Q: The target is a putative AIM2 family protein from Smittium, or possibly one domain of it: MESENVTLASACCNRPPAVIEYTPKGEMFHLKNGLRCYITGSKDSKAAIIHSYDIFNYHPNAFHAADIFADAGFRVIMPDMFRDHPVRMEMMGDRQKIMDRLNAVGTFDNLYDDYKAVKEYLVKDEGFDKLLLAGHCWGSCMSMRFSAHDADFLGAALFHPSLVNSADFYNIQCPVILQPSMEDPDWSVEYKAITEKPFGKLCYYQRFDDMYHGWTSGRGEWYDPYIKKRADEAFANAIRGFNRILDARS

The starting design is a 69-residue minibinder: VREKIDETFDKMFAIKAARLLHPGDMTPEDFNQKQYDVVMDLLNSPEAAEFTDEQRAFFELQAEKFRPK

Where do the two meet?

A: Binder helix 1 lies along target Arg15, Pro16, Met182, Glu183 and Tyr212, while helix 4 covers the area around target Asp209, Met211 and Tyr226. The site mixes nonpolar patches with many acidic side chains. All structures and binding effects here are computed predictions, not laboratory measurements. Each mutant is compared with its parent, the best design up to that point.

Q: In binder helix 1, Asp10 forms a salt bridge with target Arg15. What does Asp10Tyr do?

A: It ranks lower, and the binder can no longer be placed with confidence. Tyrosine has no negative charge to pair with the arginine, which probably accounts for the drop.

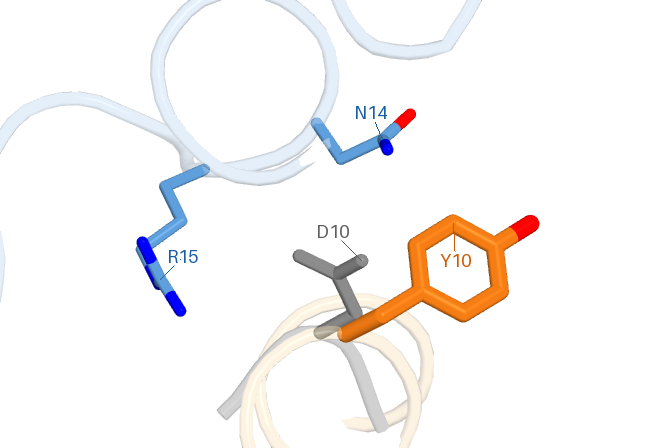
Asp10Tyr beside target Asn14 and Arg15, with the old side chain gray, the new one orange and target residues blue. In every panel, a dashed line is a polar contact in that particular model; the text counts only contacts that most of the models share.

Q: Binder Lys16 pairs with target Glu221. How does Lys16Leu fare?

A: Predicted affinity decreases. The modelled arrangement is too uncertain to assign leucine any contacts, but a hydrocarbon side chain is presumably a poor partner for a carboxylate.

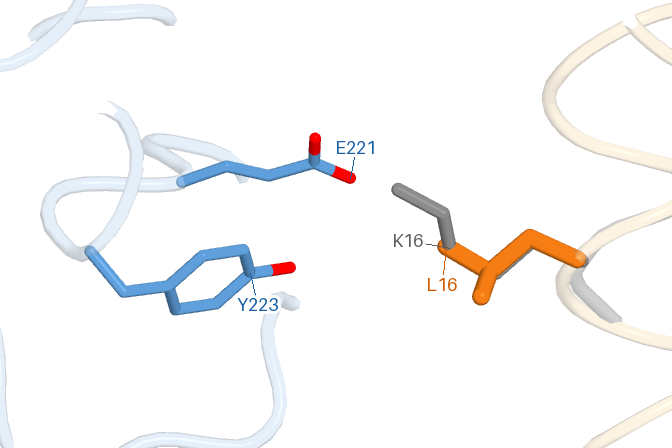
Lys16Leu, laid onto the parent's pose, near target Glu221 and Tyr223.

Q: Binder Arg2 rests against target Glu183 and hydrogen-bonds to its backbone, close to the positive charge of target Arg207. What about Arg2Tyr?

A: This mutant is a poorer predicted binder. With no reliable placement, the contacts cannot say why, though a rigid, bulky ring may be hard to accommodate here.

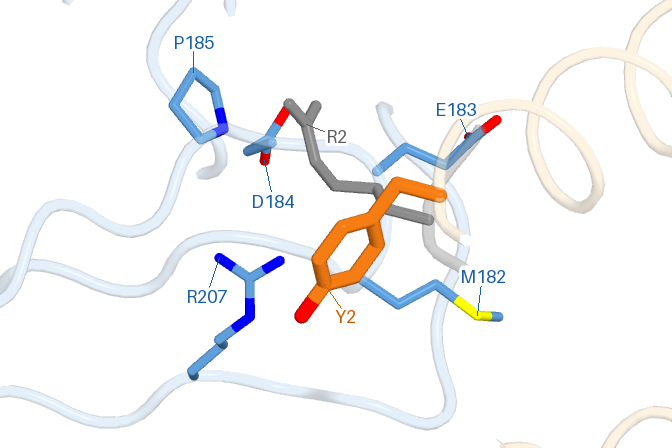
Arg2Tyr with target Met182, Glu183, Asp184, Pro185 and Arg207.

Q: Binder Ala17 touches target Pro16. What happens with Ala17Trp?

A: The change is predicted to destabilize the complex, and the binder's position becomes uncertain. Alanine likely lets the helix approach the proline closely, leaving too little room for an indole ring.

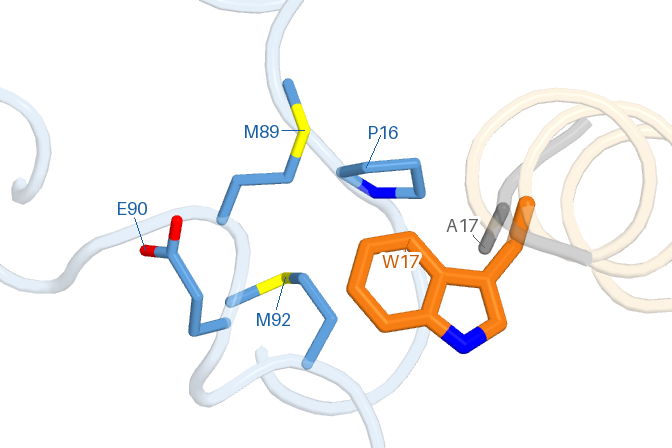
Ala17Trp among target Pro16, Met89, Glu90 and Met92.

Q: Lys16Gln puts a polar amide in place of the lysine that pairs with target Glu221. How does it compare?

A: Computed binding goes down, again without a dependable pose. Since both leucine and glutamine fall short, the positive charge seems to matter, and polarity alone does not appear to replace it.

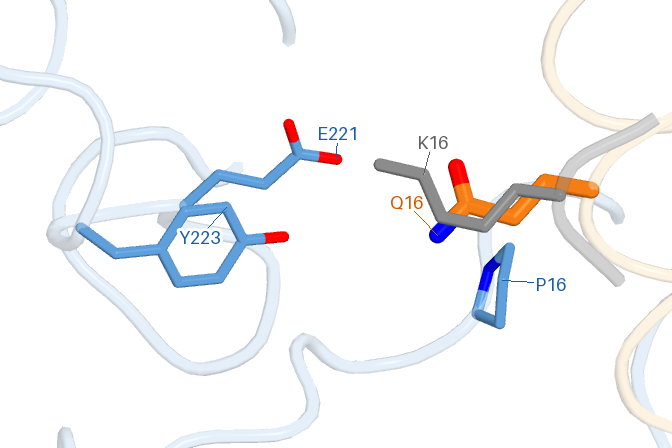
Lys16Gln near target Pro16, Glu221 and Tyr223.

Q: Binder Phe13 lies against target Arg15, Pro16 and Tyr212. What is the effect of Phe13Arg?

A: It ranks lower, and no trustworthy contacts emerge. A plausible reading is that the change removes a well-seated ring while bringing a positive charge next to target Arg15.

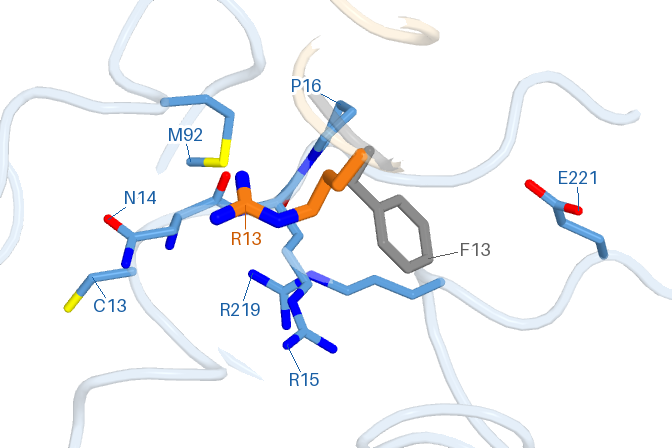
Phe13Arg, laid onto the parent's pose, with target residues including Arg15, Pro16, Arg219 and Glu221.

Q: On binder helix 4, Lys65 makes a salt bridge to target Asp224. And Lys65Val?

A: Predicted affinity decreases, so the starting design is still the parent. The mutant's geometry is uncertain, but short, neutral valine cannot form that ion pair, which is the likely cost.

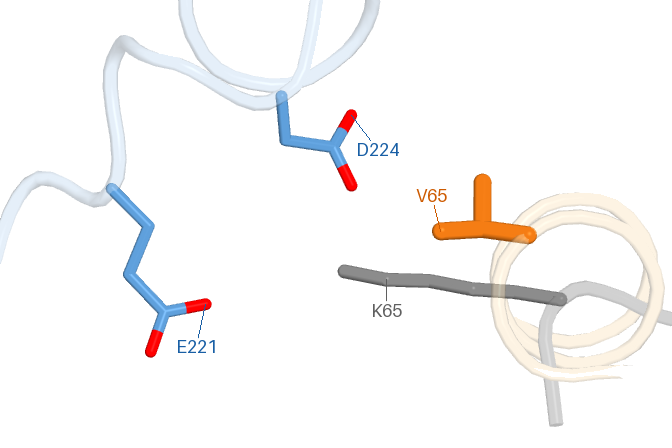
Lys65Val beside target Glu221 and Asp224.

Q: Binder Phe9 sits among target Met182, Glu183 and Tyr212. What does Phe9Ile give?

A: It ranks far higher and becomes the parent. Ile9 keeps target Glu183 and Tyr212 as neighbours and trades Met182 for Arg15. Binder Phe58 also shifts from target Tyr226 to Tyr212. The smaller, branched side chain may fit this spot better than a ring, letting both helices settle against the target.

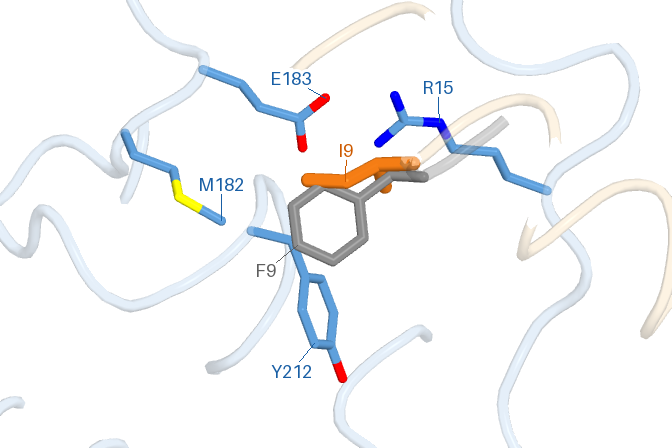
Phe9Ile with target Arg15, Met182, Glu183 and Tyr212.

Q: In this parent, binder Asp6 touches target Glu183, another acid. How does Asp6Phe do?

A: It is predicted to stabilize the complex and is carried forward with Ile9. Phe6 contacts target Thr7, Leu8, Ala11 and Glu183, and its backbone hydrogen-bonds to target Arg15. Relief of charge repulsion and new nonpolar packing could both contribute, and this mutant does not separate them.

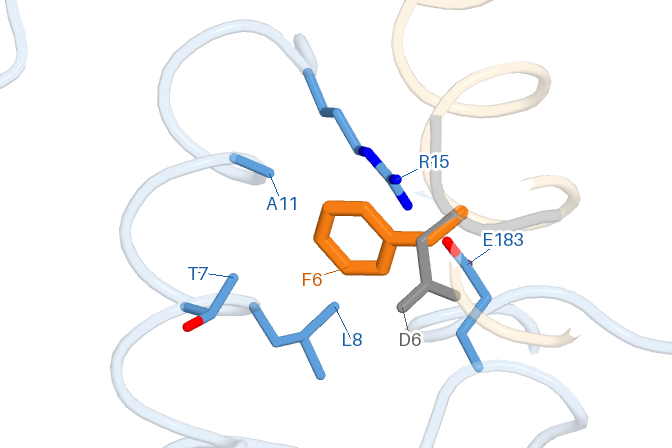
Asp6Phe with target Thr7, Leu8, Ala11, Arg15 and Glu183.

Q: Binder Phe59, on helix 4, leans on target Met182. Does Phe59Tyr alter anything?

A: Computed binding is essentially unchanged, so the parent keeps Phe59. Tyr59 has no persistent target contact. Binder Arg2 moves its packing from target Glu183 to Met182, binder Phe13 reaches target Arg219, and binder Glu54 lets go of target Asp209. These gains and losses may roughly cancel.

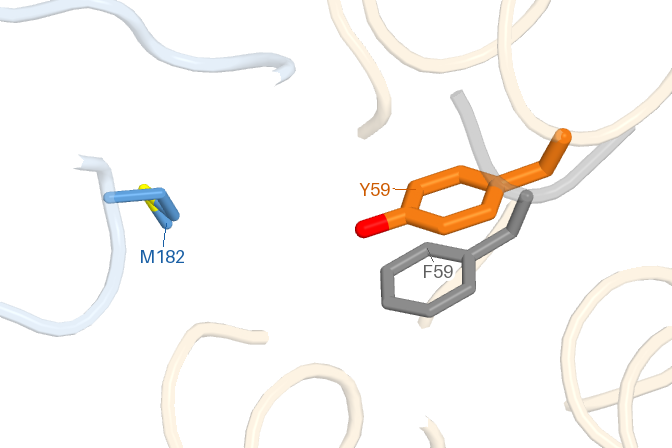
Phe59Tyr beside target Met182.

Q: What if Lys65Tyr replaces the lysine paired with target Asp224?

A: Predicted affinity decreases sharply. Tyr65 finds no lasting partner on the target. Neither a small nonpolar residue nor a large aromatic one stands in for lysine, which points to the salt bridge as the useful feature.

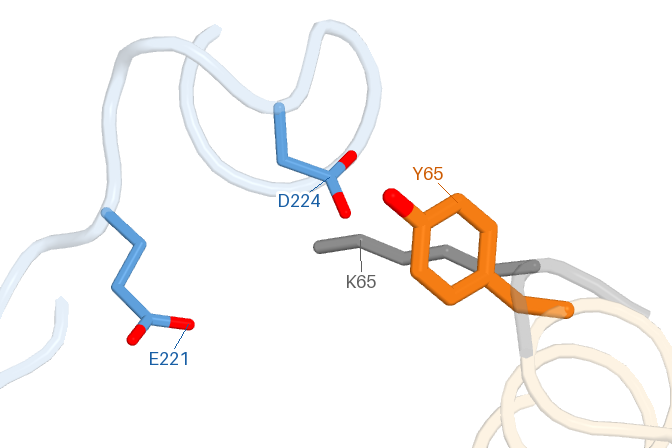
Lys65Tyr near target Glu221 and Asp224.

Q: Phe13Tyr adds a hydroxyl to the ring that meets target Arg15, Pro16 and Tyr212. What follows?

A: The mutant is a poorer predicted binder. Tyr13 still meets target Arg15 and Pro16, but both it and binder Ile9 lose target Tyr212. The hydroxyl may crowd a snug site, and the arginine result also suggests that polar groups are unwelcome here.

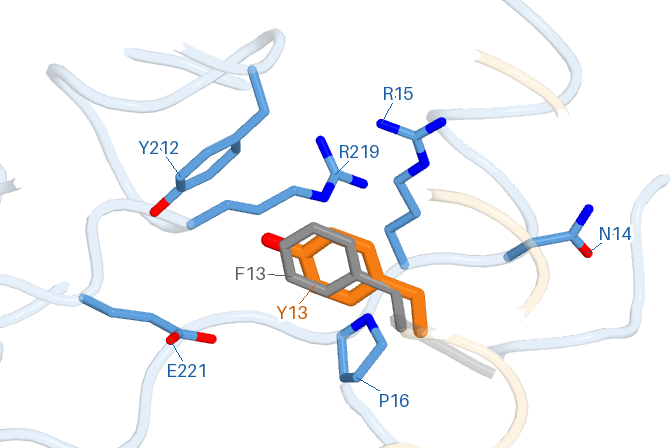
Phe13Tyr with target Asn14, Arg15, Pro16, Tyr212, Arg219 and Glu221.

Q: Binder Asp10 now hydrogen-bonds to target Asn14 as well as pairing with Arg15. Where does Asp10Leu rank?

A: Far lower, with no convincing placement of the binder. Leucine resembles aspartate in shape, but its side chain can make neither interaction. Taken with Asp10Tyr, this suggests that the position needs its carboxylate.

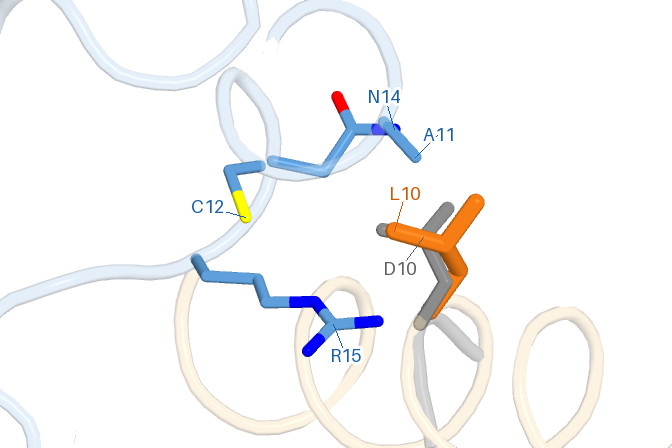
Asp10Leu, laid onto the parent's pose, near target Ala11, Cys12, Asn14 and Arg15.

Q: Phe59Ile swaps the ring against target Met182 for a branched side chain. What is the result?

A: Computed binding goes down. Ile59 makes no consistent target contact, binder Phe58 slips from target Tyr212 to Tyr226, and binder Leu21 loses target Met89. Tyrosine also gives up the Met182 contact yet is tolerated, so that loss alone is no explanation. Perhaps an aromatic ring here helps hold the binder's helices in place.

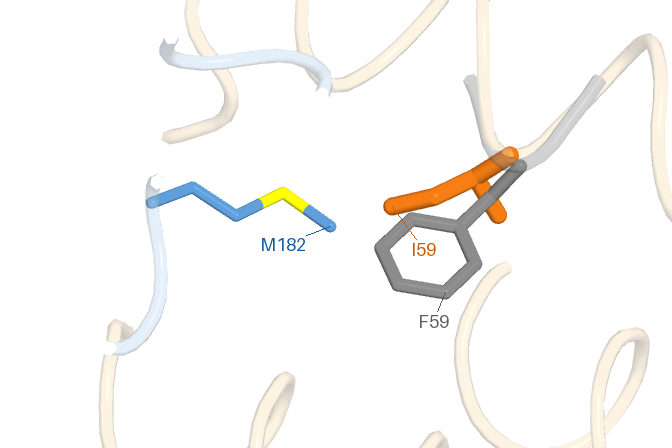
Phe59Ile beside target Met182.

Q: Binder Ile9 touches target Arg15, Glu183 and Tyr212. How about Ile9Tyr?

A: It is predicted to destabilize the complex greatly. Tyr9 contacts target Met182, Glu183 and Tyr212 and misses Arg15, just as the original phenylalanine does. Binder Glu54 also loses target Asp209, while binder Gln55 rearranges its hydrogen bonding to that residue. Both aromatic residues rank well below isoleucine, so a ring is probably too bulky here.

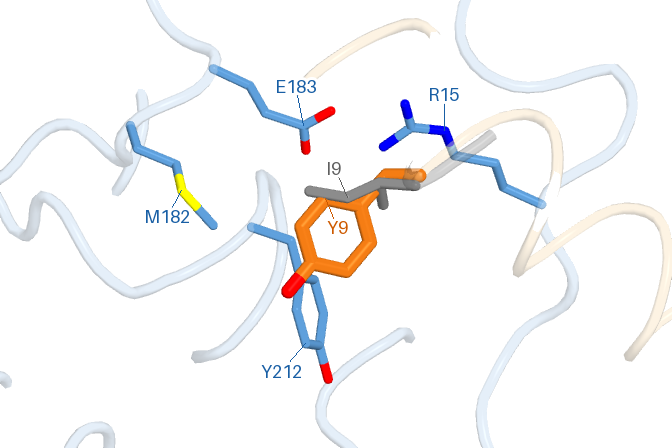
Ile9Tyr with target Arg15, Met182, Glu183 and Tyr212.

Q: In the current parent, binder Arg2 pairs with target Glu4, touches Glu183 and Asp184, and hydrogen-bonds to the Glu183 backbone, still near Arg207. What does Arg2Asn do?

A: It ranks about level with the parent, and Arg2 stays. Asn2 has no regular contact with the target. Elsewhere, binder Phe58 gains target Tyr226 and Ile227, and binder Gln62 hydrogen-bonds to target Asp224. Hydrogen bonds to the backbone of target Asp209 disappear, as does the contact of binder Leu21 with target Met89. Arginine thus looks dispensable, and the Arg2Tyr result may reflect the ring itself or its different parent.

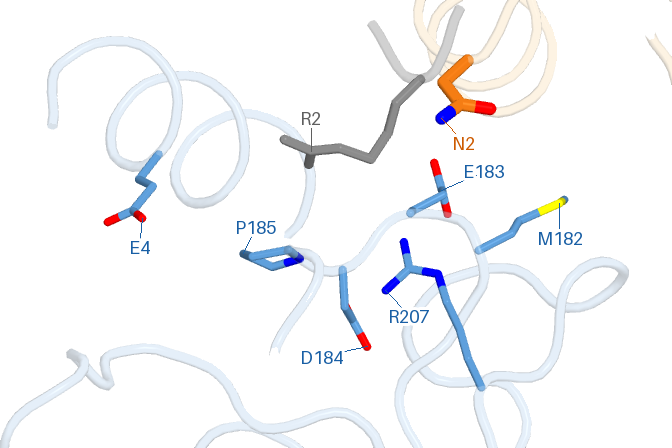
Arg2Asn with target Glu4, Met182, Glu183, Asp184, Pro185 and Arg207.

Q: Binder Glu54, on helix 4, forms a salt bridge with target Arg230, lies against target Asp209 and Asp210, and hydrogen-bonds to the Asp209 backbone. What happens with Glu54Asn?

A: Predicted affinity increases, and the change is kept. Asn54 loses the salt bridge but stays against both aspartates, hydrogen-bonding to target Asp209 and, through its own backbone, to target Tyr226. Binder Thr52 now meets target Asp209, and binder Ile9 gains target Met182 as binder Phe58 leaves it. A neutral amide probably suits this acidic patch because it offers hydrogen bonds without charge repulsion.

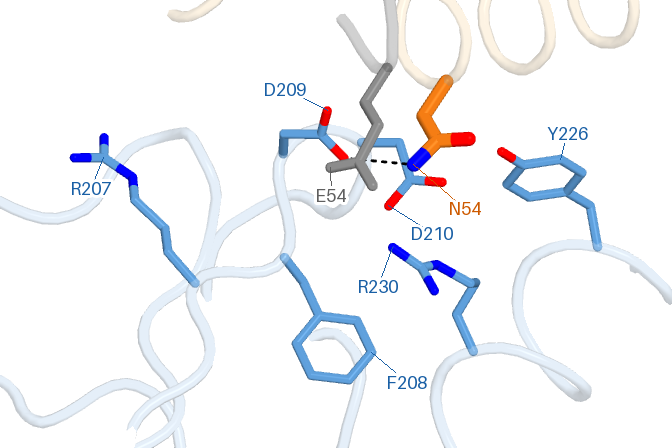
Glu54Asn with target Arg207, Phe208, Asp209, Asp210, Tyr226 and Arg230.

Q: Which design ranks highest overall?

A: The one combining Phe9Ile, Asp6Phe and Glu54Asn. It ranks far higher than the start, and its interface is predicted with confidence. Its sequence is: VREKIFETIDKMFAIKAARLLHPGDMTPEDFNQKQYDVVMDLLNSPEAAEFTDNQRAFFELQAEKFRPK

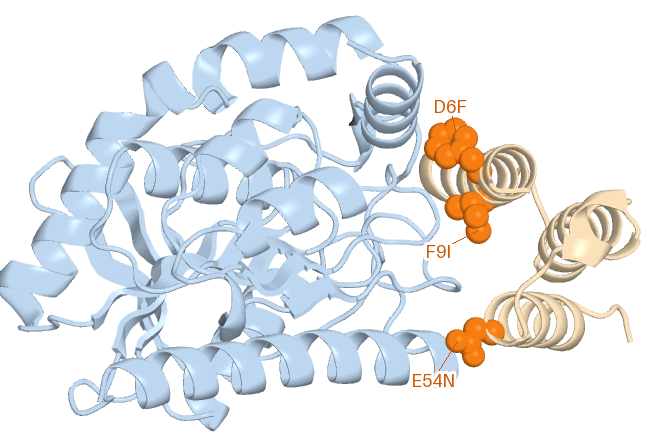
The whole final complex, with the target pale blue, the binder pale orange and the changed binder side chains Phe6, Ile9 and Asn54 as orange spheres.

Q: So what does this target want from a binder?

A: The predictions favor closely fitted nonpolar side chains along helix 1. Compact Ile9 and the plain ring of Phe13 meet target Arg15 and Tyr212, Phe6 covers target Thr7 and Ala11, and small Ala17 sits against target Pro16. Around these they favor complementary charges: binder Asp10 with target Arg15, binder Lys16 with target Glu221, and binder Lys65 with target Asp224. On helix 4 they prefer a neutral amide at position 54 and an aromatic ring at 59, while binder position 2 accepts arginine or asparagine.

They disfavor neutral replacements at binder positions 10, 16 and 65, bulky rings at 2, 9 and 17, and a hydroxyl or positive charge at 13. Acids also rank lower at binder positions 6 and 54, where they face the target's own carboxylates.